# Nanobody substitutions at the interface with a Sphingomonas PilZ protein

The starting design is a 126-residue nanobody modelled against a PilZ domain-containing protein from Sphingomonas. All structures are computed, as is every verdict on whether binding rises, falls or holds.

Target: MDTHSFGSDRATGGDDDHRHQQRVPIVMRARLRDRHSNKYDVRLLDLSVTGFRAEAHYSLDAGQIVWLAIPGMQGLEATIAWRHGLEIGCSFRQPLYPPVLEHIVKTLGH

Starting nanobody: EVQLLESGGGEVQPGGSLRLSCAASGFTFSKAEMSWYRQAPGKQREWVSTIFVLGGTVYAESVKGRFTISRDNAKNTLYLQMSSLRAEDTAVYYCAASYSPDYTDDEDGGFGTQYWGQGTLVTVKP

Backbone model:
Amino acid sequence: MDTHSFGSDRATGGDDDHRHQQRVPIVMRARLRDRHSNKYDVRLLDLSVTGFRAEAHYSLDAGQIVWLAIPGMQGLEATIAWRHGLEIGCSFRQPLYPPVLEHIVKTLGH
Amino acid sequence: EVQLLESGGGEVQPGGSLRLSCAASGFTFSKAEMSWYRQAPGKQREWVSTIFVLGGTVYAESVKGRFTISRDNAKNTLYLQMSSLRAEDTAVYYCAASYSPDYTDDEDGGFGTQYWGQGTLVTVKP
Repeated sequence: MDTHSFGSDRATGGDDDHRHQQRVPIVMRARLRDRHSNKYDVRLLDLSVTGFRAEAHYSLDAGQIVWLAIPGMQGLEATIAWRHGLEIGCSFRQPLYPPVLEHIVKTLGH
Repeated sequence: EVQLLESGGGEVQPGGSLRLSCAASGFTFSKAEMSWYRQAPGKQREWVSTIFVLGGTVYAESVKGRFTISRDNAKNTLYLQMSSLRAEDTAVYYCAASYSPDYTDDEDGGFGTQYWGQGTLVTVKP
């Protein structure tokens, strides 16, 4: 499991490495859904083309499939790759195109 | 039954323009995320552009500034206005919809299923 591909905040200093996919730190509310349409209000911590990290106060564990809800978009399917305490790291089923990531960041930045 | 029918392809000179259309039926078009893809002979299908439910647009770097995606929800039609065409734009262009009947508002995100049209050929002459 590679937690650095899920938008670790450790890369936000001046040490950007273009080979590691840019992670955008985002501290904002978001919603996840599971396959049974249960809704989970989470705090999104960062986001990259390959995945995201979130703080979740729910029983969401590694291996579960969730969908990240973005206003105006169909849900983004991801698998929970790991959980450490309240923090989960999630991997998108398909990497986002970079312009799509930019759109999501703008949409969620409020 | 979901149907996506592309039209507007054809032959064009370098630097020319074409407008592609995609007529959609069998789903609530205004709730779908709509995209264009293209596939050149012998190559993998490549994403071109997406227009989101609320109207935001995104483009692949190779077409940004030359192509404009738009939608007309009243006509259930997706468009791609292509200009400054180059030989590398030669491809079959496909309309795609990501849609879930369970998508009832922007908060839920939906479980979108992707649907594809049959494609329309664009040939930019050498």

Numbering runs sequentially along each chain, without an antibody scheme. In the nanobody's CDR2, Phe52 rests against target Met73, Val100 and His103, Val53 and Leu54 meet target Gly72, and Val58 lies on target Pro99 and His103. Framework Trp47 covers target Tyr97 and Pro99, and CDR1 Lys31 makes a backbone hydrogen bond to target Gln74. In CDR3, Glu107 forms a salt bridge with target Arg31, while Gly109 and Gly110 pair with the backbone of target Gly75.

Each variant is compared with the baseline, the best design up to that point.

## Contacts across the three CDRs

E33Q in CDR1 leaves predicted binding essentially unchanged. The glutamate only grazes target Met73 and Gln74, whereas glutamine hydrogen-bonds to the Gln74 backbone, and nanobody Ser98 gains contact with the same residue. These additions bring no clear advantage, and the baseline keeps Glu33.

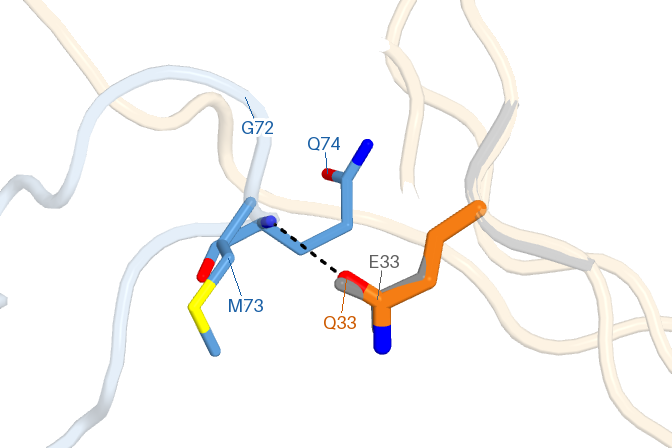
E33Q beside target Met73 and Gln74, with the old side chain gray, the new one orange and target residues blue. Only one of the repeated predictions is pictured each time, with dashes for its possible hydrogen bonds; the discussion ignores those that don't recur across predictions.

With F52Q in CDR2, predicted binding is far weaker. The phenylalanine ring spans target Met73 in a loop and Val100 and His103 in a helix. The variant cannot be placed reliably, which suggests that a polar amide is a poor substitute on this largely nonpolar patch.

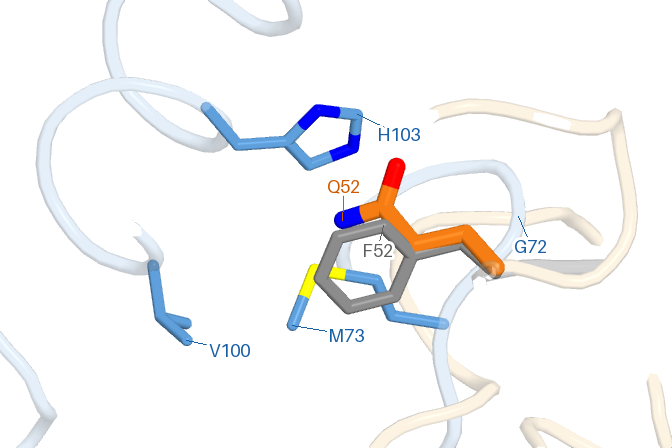
F52Q overlaid on the baseline pose, near target Met73, Val100 and His103.

F111P in CDR3 is computed to be favorable and enters the baseline. Phenylalanine touches target Arg33, Arg35 and Trp67; proline keeps only Trp67, and nanobody Phe52 loses contact with target Val100. The contacts do not explain the gain, though proline may restrict CDR3 to a suitable shape.

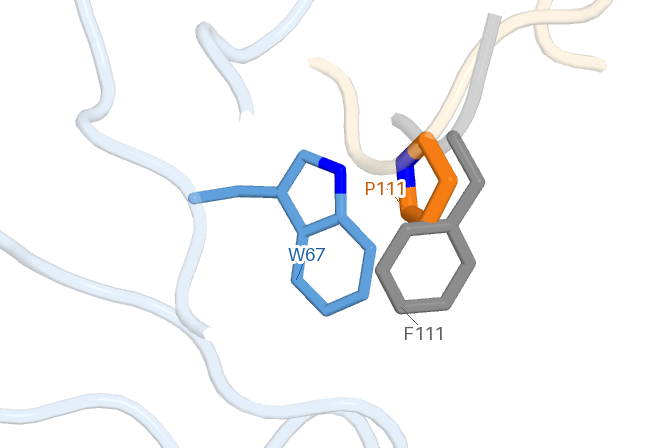
F111P beside target Trp67.

## CDR2 at the target helix, CDR3 near the strands

The CDR2 substitution V58I reduces predicted binding. Valine lies on target Pro99 and His103, while isoleucine meets Pro99 and Val100 in a shifted pose. Nanobody Lys31 loses its hydrogen bond to target Gln74, and Glu33 its contact with target Met73. One extra carbon seems enough to disturb the fit as far away as CDR1.

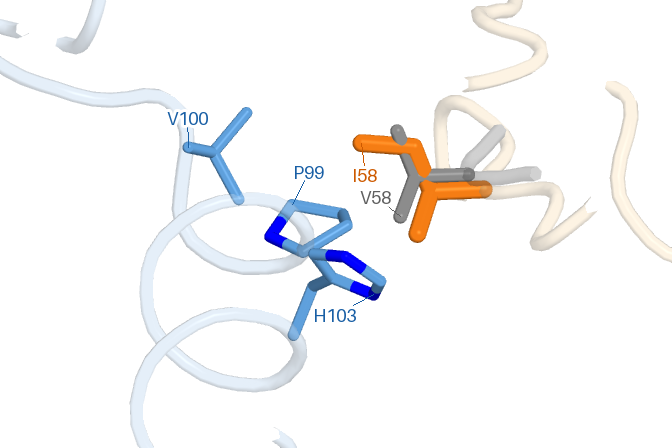
V58I with target Pro99, Val100 and His103.

Predicted binding is much weaker with V58F. No dependable arrangement of the complex emerges, probably because the ring is too large for the space valine occupies against the target helix.

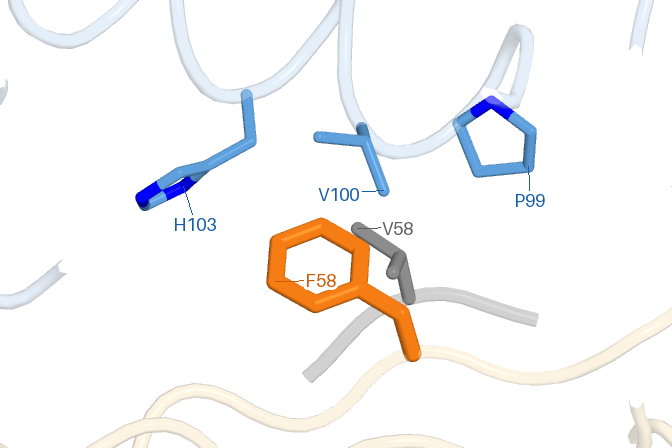
V58F with target Pro99, Val100 and His103.

In CDR3, G109E is computed to be unfavorable. The baseline glycine now sits only loosely against target Arg33 and Gly75. Glutamate brushes target Arg33, Ser37 and Lys39 without forming a salt bridge. The nanobody shifts and loses the hydrogen bond from its Lys31 to target Gln74, apparently gaining little from the nearby positive charges.

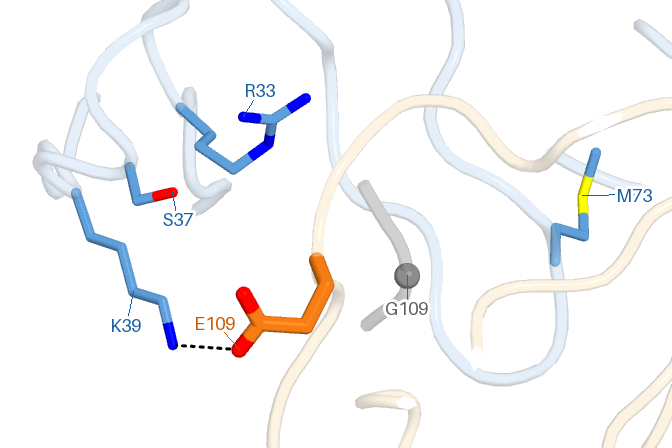
G109E near target Arg33, Ser37 and Lys39.

V58Y in CDR2 sharply reduces predicted binding. As with phenylalanine, the variant has no trustworthy pose. All three larger residues fare worse than valine, implying a size limit beside target Pro99 and His103.

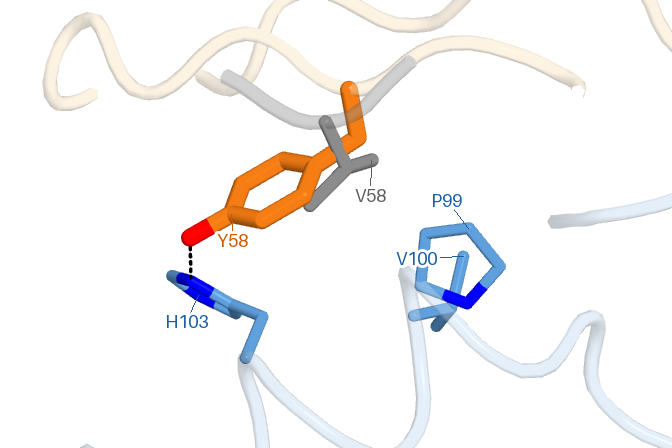
V58Y with target Pro99, Val100 and His103.

G56Y, also in CDR2, weakens predicted binding. Glycine hardly reaches target His103, whereas tyrosine lies against it. The added contact does not account for the result; the loop may need glycine's backbone freedom.

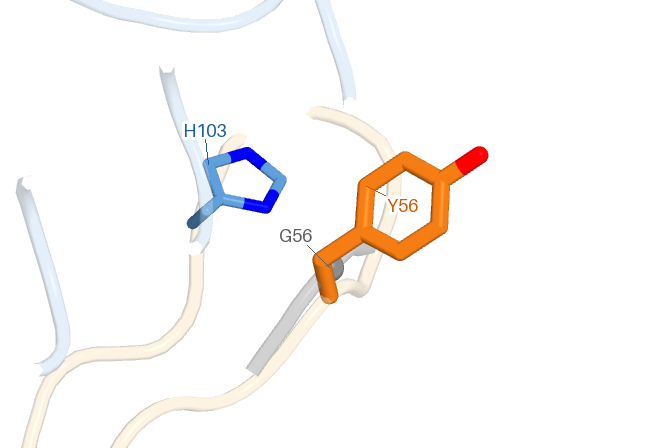
G56Y beside target His103.

## CDR2 at the target loop

With V53I, predicted binding is improved, and the substitution is carried forward. Isoleucine preserves valine's packing and backbone hydrogen bond with target Gly72 and extends to Met73. Nanobody Phe52 also regains target Val100. The same small enlargement that is unfavorable at position 58 appears to fill available nonpolar space here.

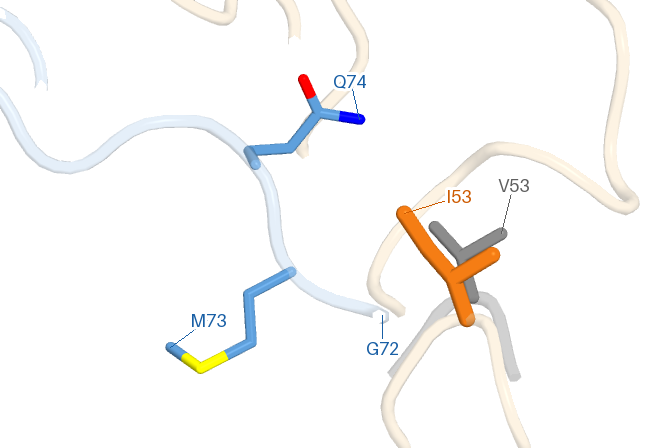
V53I with target Gly72, Met73 and Gln74.

The neighboring substitution F52L is computed to be strongly unfavorable. Leucine retains target Met73 and His103 but loses Val100, and the pose moves, bringing nanobody Ile53 against target Gln74. Together with F52Q, this suggests that hydrophobicity alone is insufficient and that the ring's reach or flat shape matters.

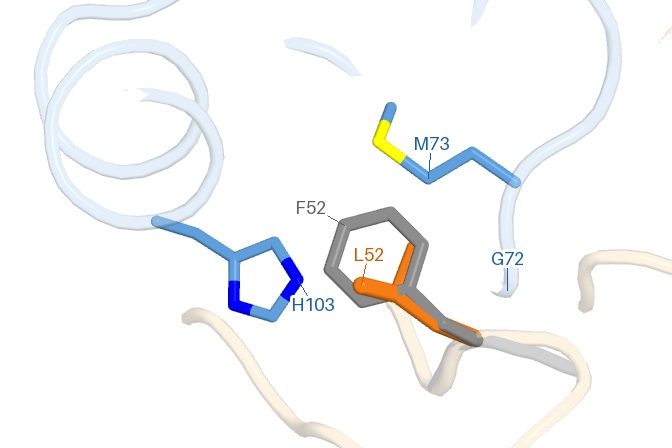
F52L with target Gly72, Met73 and His103.

## CDR3 between the target loop and strands

E107G gives stronger predicted binding and joins the baseline. The glutamate, salt-bridged in the starting design, has only marginal contact with target Arg31 by this stage. Glycine instead lies lightly along target Ala69, Ile70, Pro71, Met73 and Gly75. Elsewhere in CDR3, Tyr103 gains packing against target Gly72, Asp105 pairs with that glycine's backbone, and Asp108 meets target Arg31. The benefit probably comes from letting the surrounding loop settle.

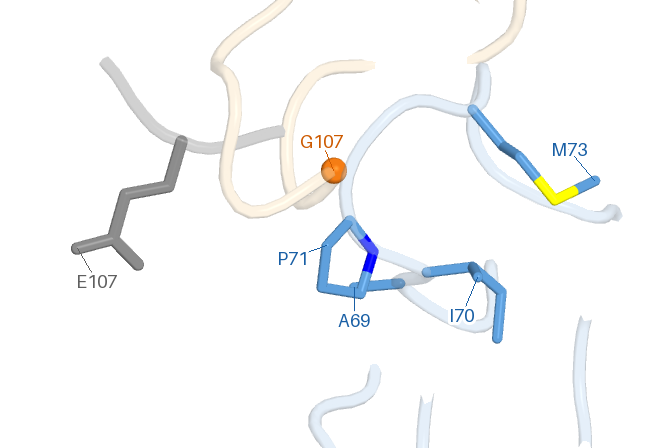
E107G beside target Ala69, Ile70, Pro71 and Met73.

At the same position, G107F reduces predicted binding. Phenylalanine leans on target Arg31, and nanobody Asp108 gains a backbone hydrogen bond to target Arg33. However, the Tyr103, Asp105 and Asp108 contacts that arrived with glycine disappear, supporting the idea that a side chain here obstructs its neighbors.

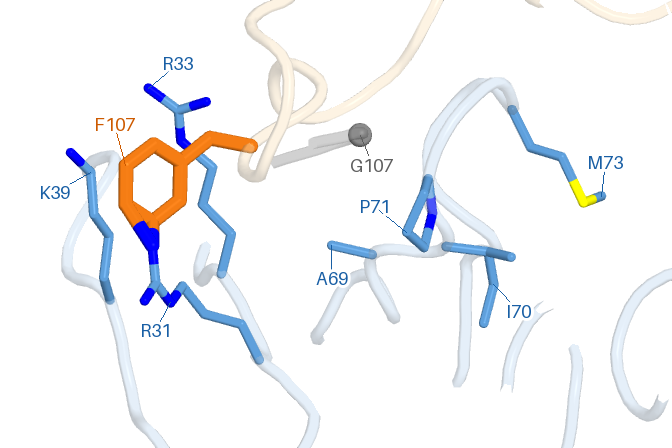
G107F among target Arg31, Arg33, Lys39 and Pro71.

Predicted binding is about the same with D106E, which is not retained. Both acidic residues merely skim target Ala69, Ile70 and Pro71, so the extra length seems unimportant. The salt bridge between nanobody Asp102 and target Arg33 is lost without an evident penalty.

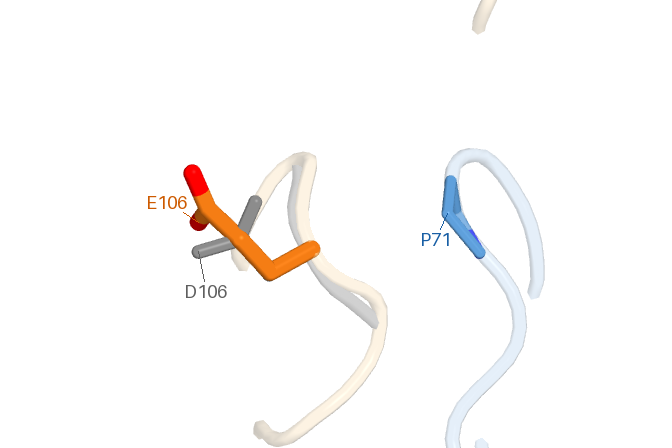
D106E near target Pro71.

G109Y makes predicted binding weaker. Tyrosine keeps the backbone hydrogen bond that glycine now makes to target Arg33, adds a hydrogen bond to the target Met73 backbone, and rests on target Gln74. These contacts leave the decline unexplained. Since glutamate is also unfavorable here, the loop may depend on glycine's flexibility or small size.

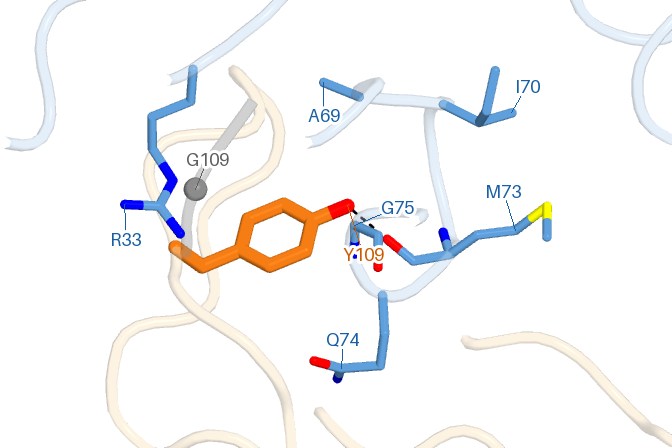
G109Y with target Arg33, Met73 and Gln74.

With Y99E, predicted binding is effectively unchanged, and the baseline stands. Neither side chain does more than graze target Gln74, which may be why so different a residue is tolerated. Nanobody Ser100 gains a backbone hydrogen bond to that glutamine, to no clear effect.

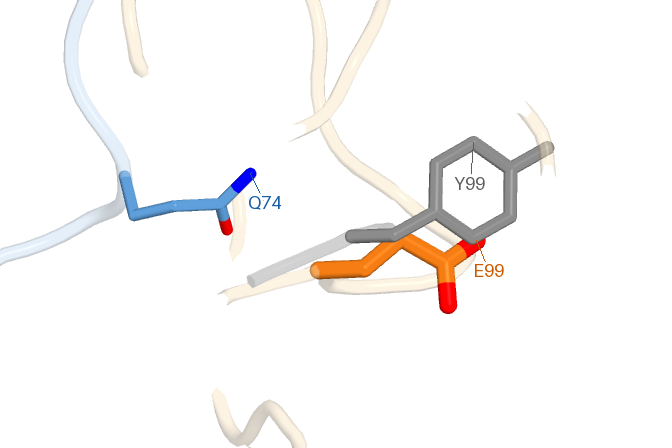
Y99E near target Gln74.

Y103L is computed to be unfavorable. Tyrosine covers target Gly72 and Met73 and hydrogen-bonds to the Gly72 backbone. Leucine, lacking both ring and hydroxyl, contacts target Gln74 instead. Nanobody Asp105 also loses its bond to target Gly72, and Asp108 its packing against target Arg31, suggesting that the tyrosine helps anchor CDR3.

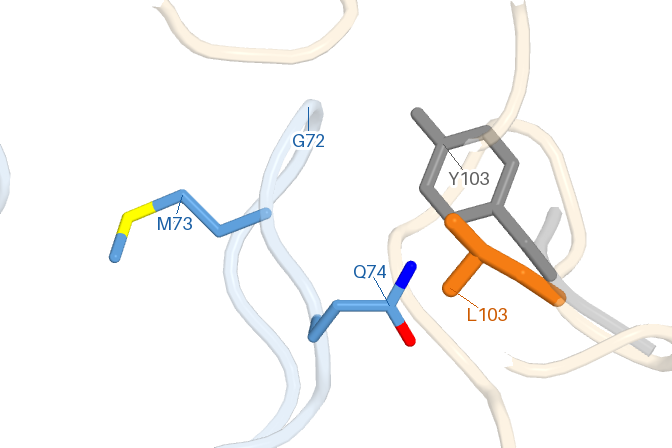
Y103L with target Gly72, Met73 and Gln74.

For S100Y, predicted binding is reduced. Serine scarcely meets target Gln74, while tyrosine presses against it and hydrogen-bonds to the target Gly75 backbone. The pose shifts, breaking the links from nanobody Ser98, Asp102 and Asp105 to target Gln74, Arg33 and Gly72, respectively. The local gain seems to cost more across the rest of the loop.

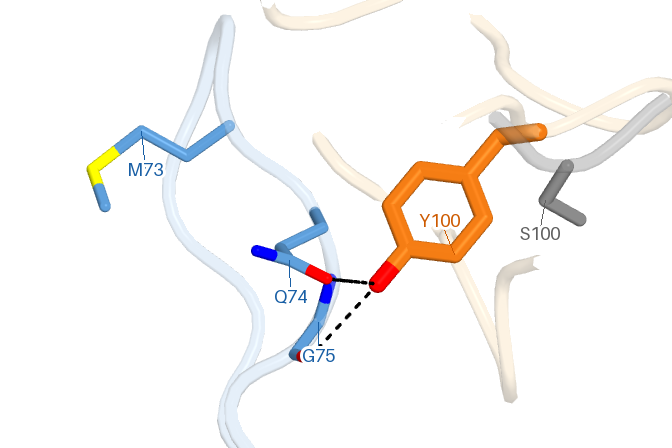
S100Y with target Met73, Gln74 and Gly75.

## The interface as a whole

The best design of the series combines V53I, E107G and F111P. Its predicted binding is far stronger than that of the starting design, and its interface is modelled with confidence.

Final nanobody: EVQLLESGGGEVQPGGSLRLSCAASGFTFSKAEMSWYRQAPGKQREWVSTIFILGGTVYAESVKGRFTISRDNAKNTLYLQMSSLRAEDTAVYYCAASYSPDYTDDGDGGPGTQYWGQGTLVTVKP

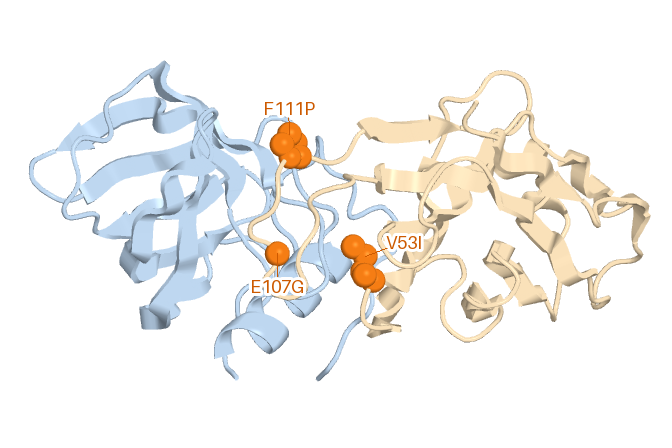
The final complex, with the target pale blue, the nanobody pale orange and side chains that differ from the start as orange spheres.

At the target helix, the predictions favor closely sized nonpolar side chains: aromatic Phe52 bridging to target Met73, and compact Val58 joining Trp47 at target Pro99. Along the target loop from Gly72 to Gln74, they favor packing combined with hydrogen bonds to the backbone, supplied by nanobody Ile53 and Tyr103. Nanobody Lys31, Glu33, Ser98 and Asp105 add further hydrogen bonds there.

On the target strands, the final model pairs basic residues with acidic ones: nanobody Asp102 with target Arg33, and nanobody Asp108 with target Arg31 and Lys39, although neither aspartate is tested by substitution. Proline is preferred to phenylalanine at nanobody position 111, against target Trp67.

The predictions favor glycine at nanobody positions 56, 107 and 109. They argue against removing the rings at 52 and 103, enlarging Val58, or putting a bulky residue at 100, even when the new side chain adds contacts of its own.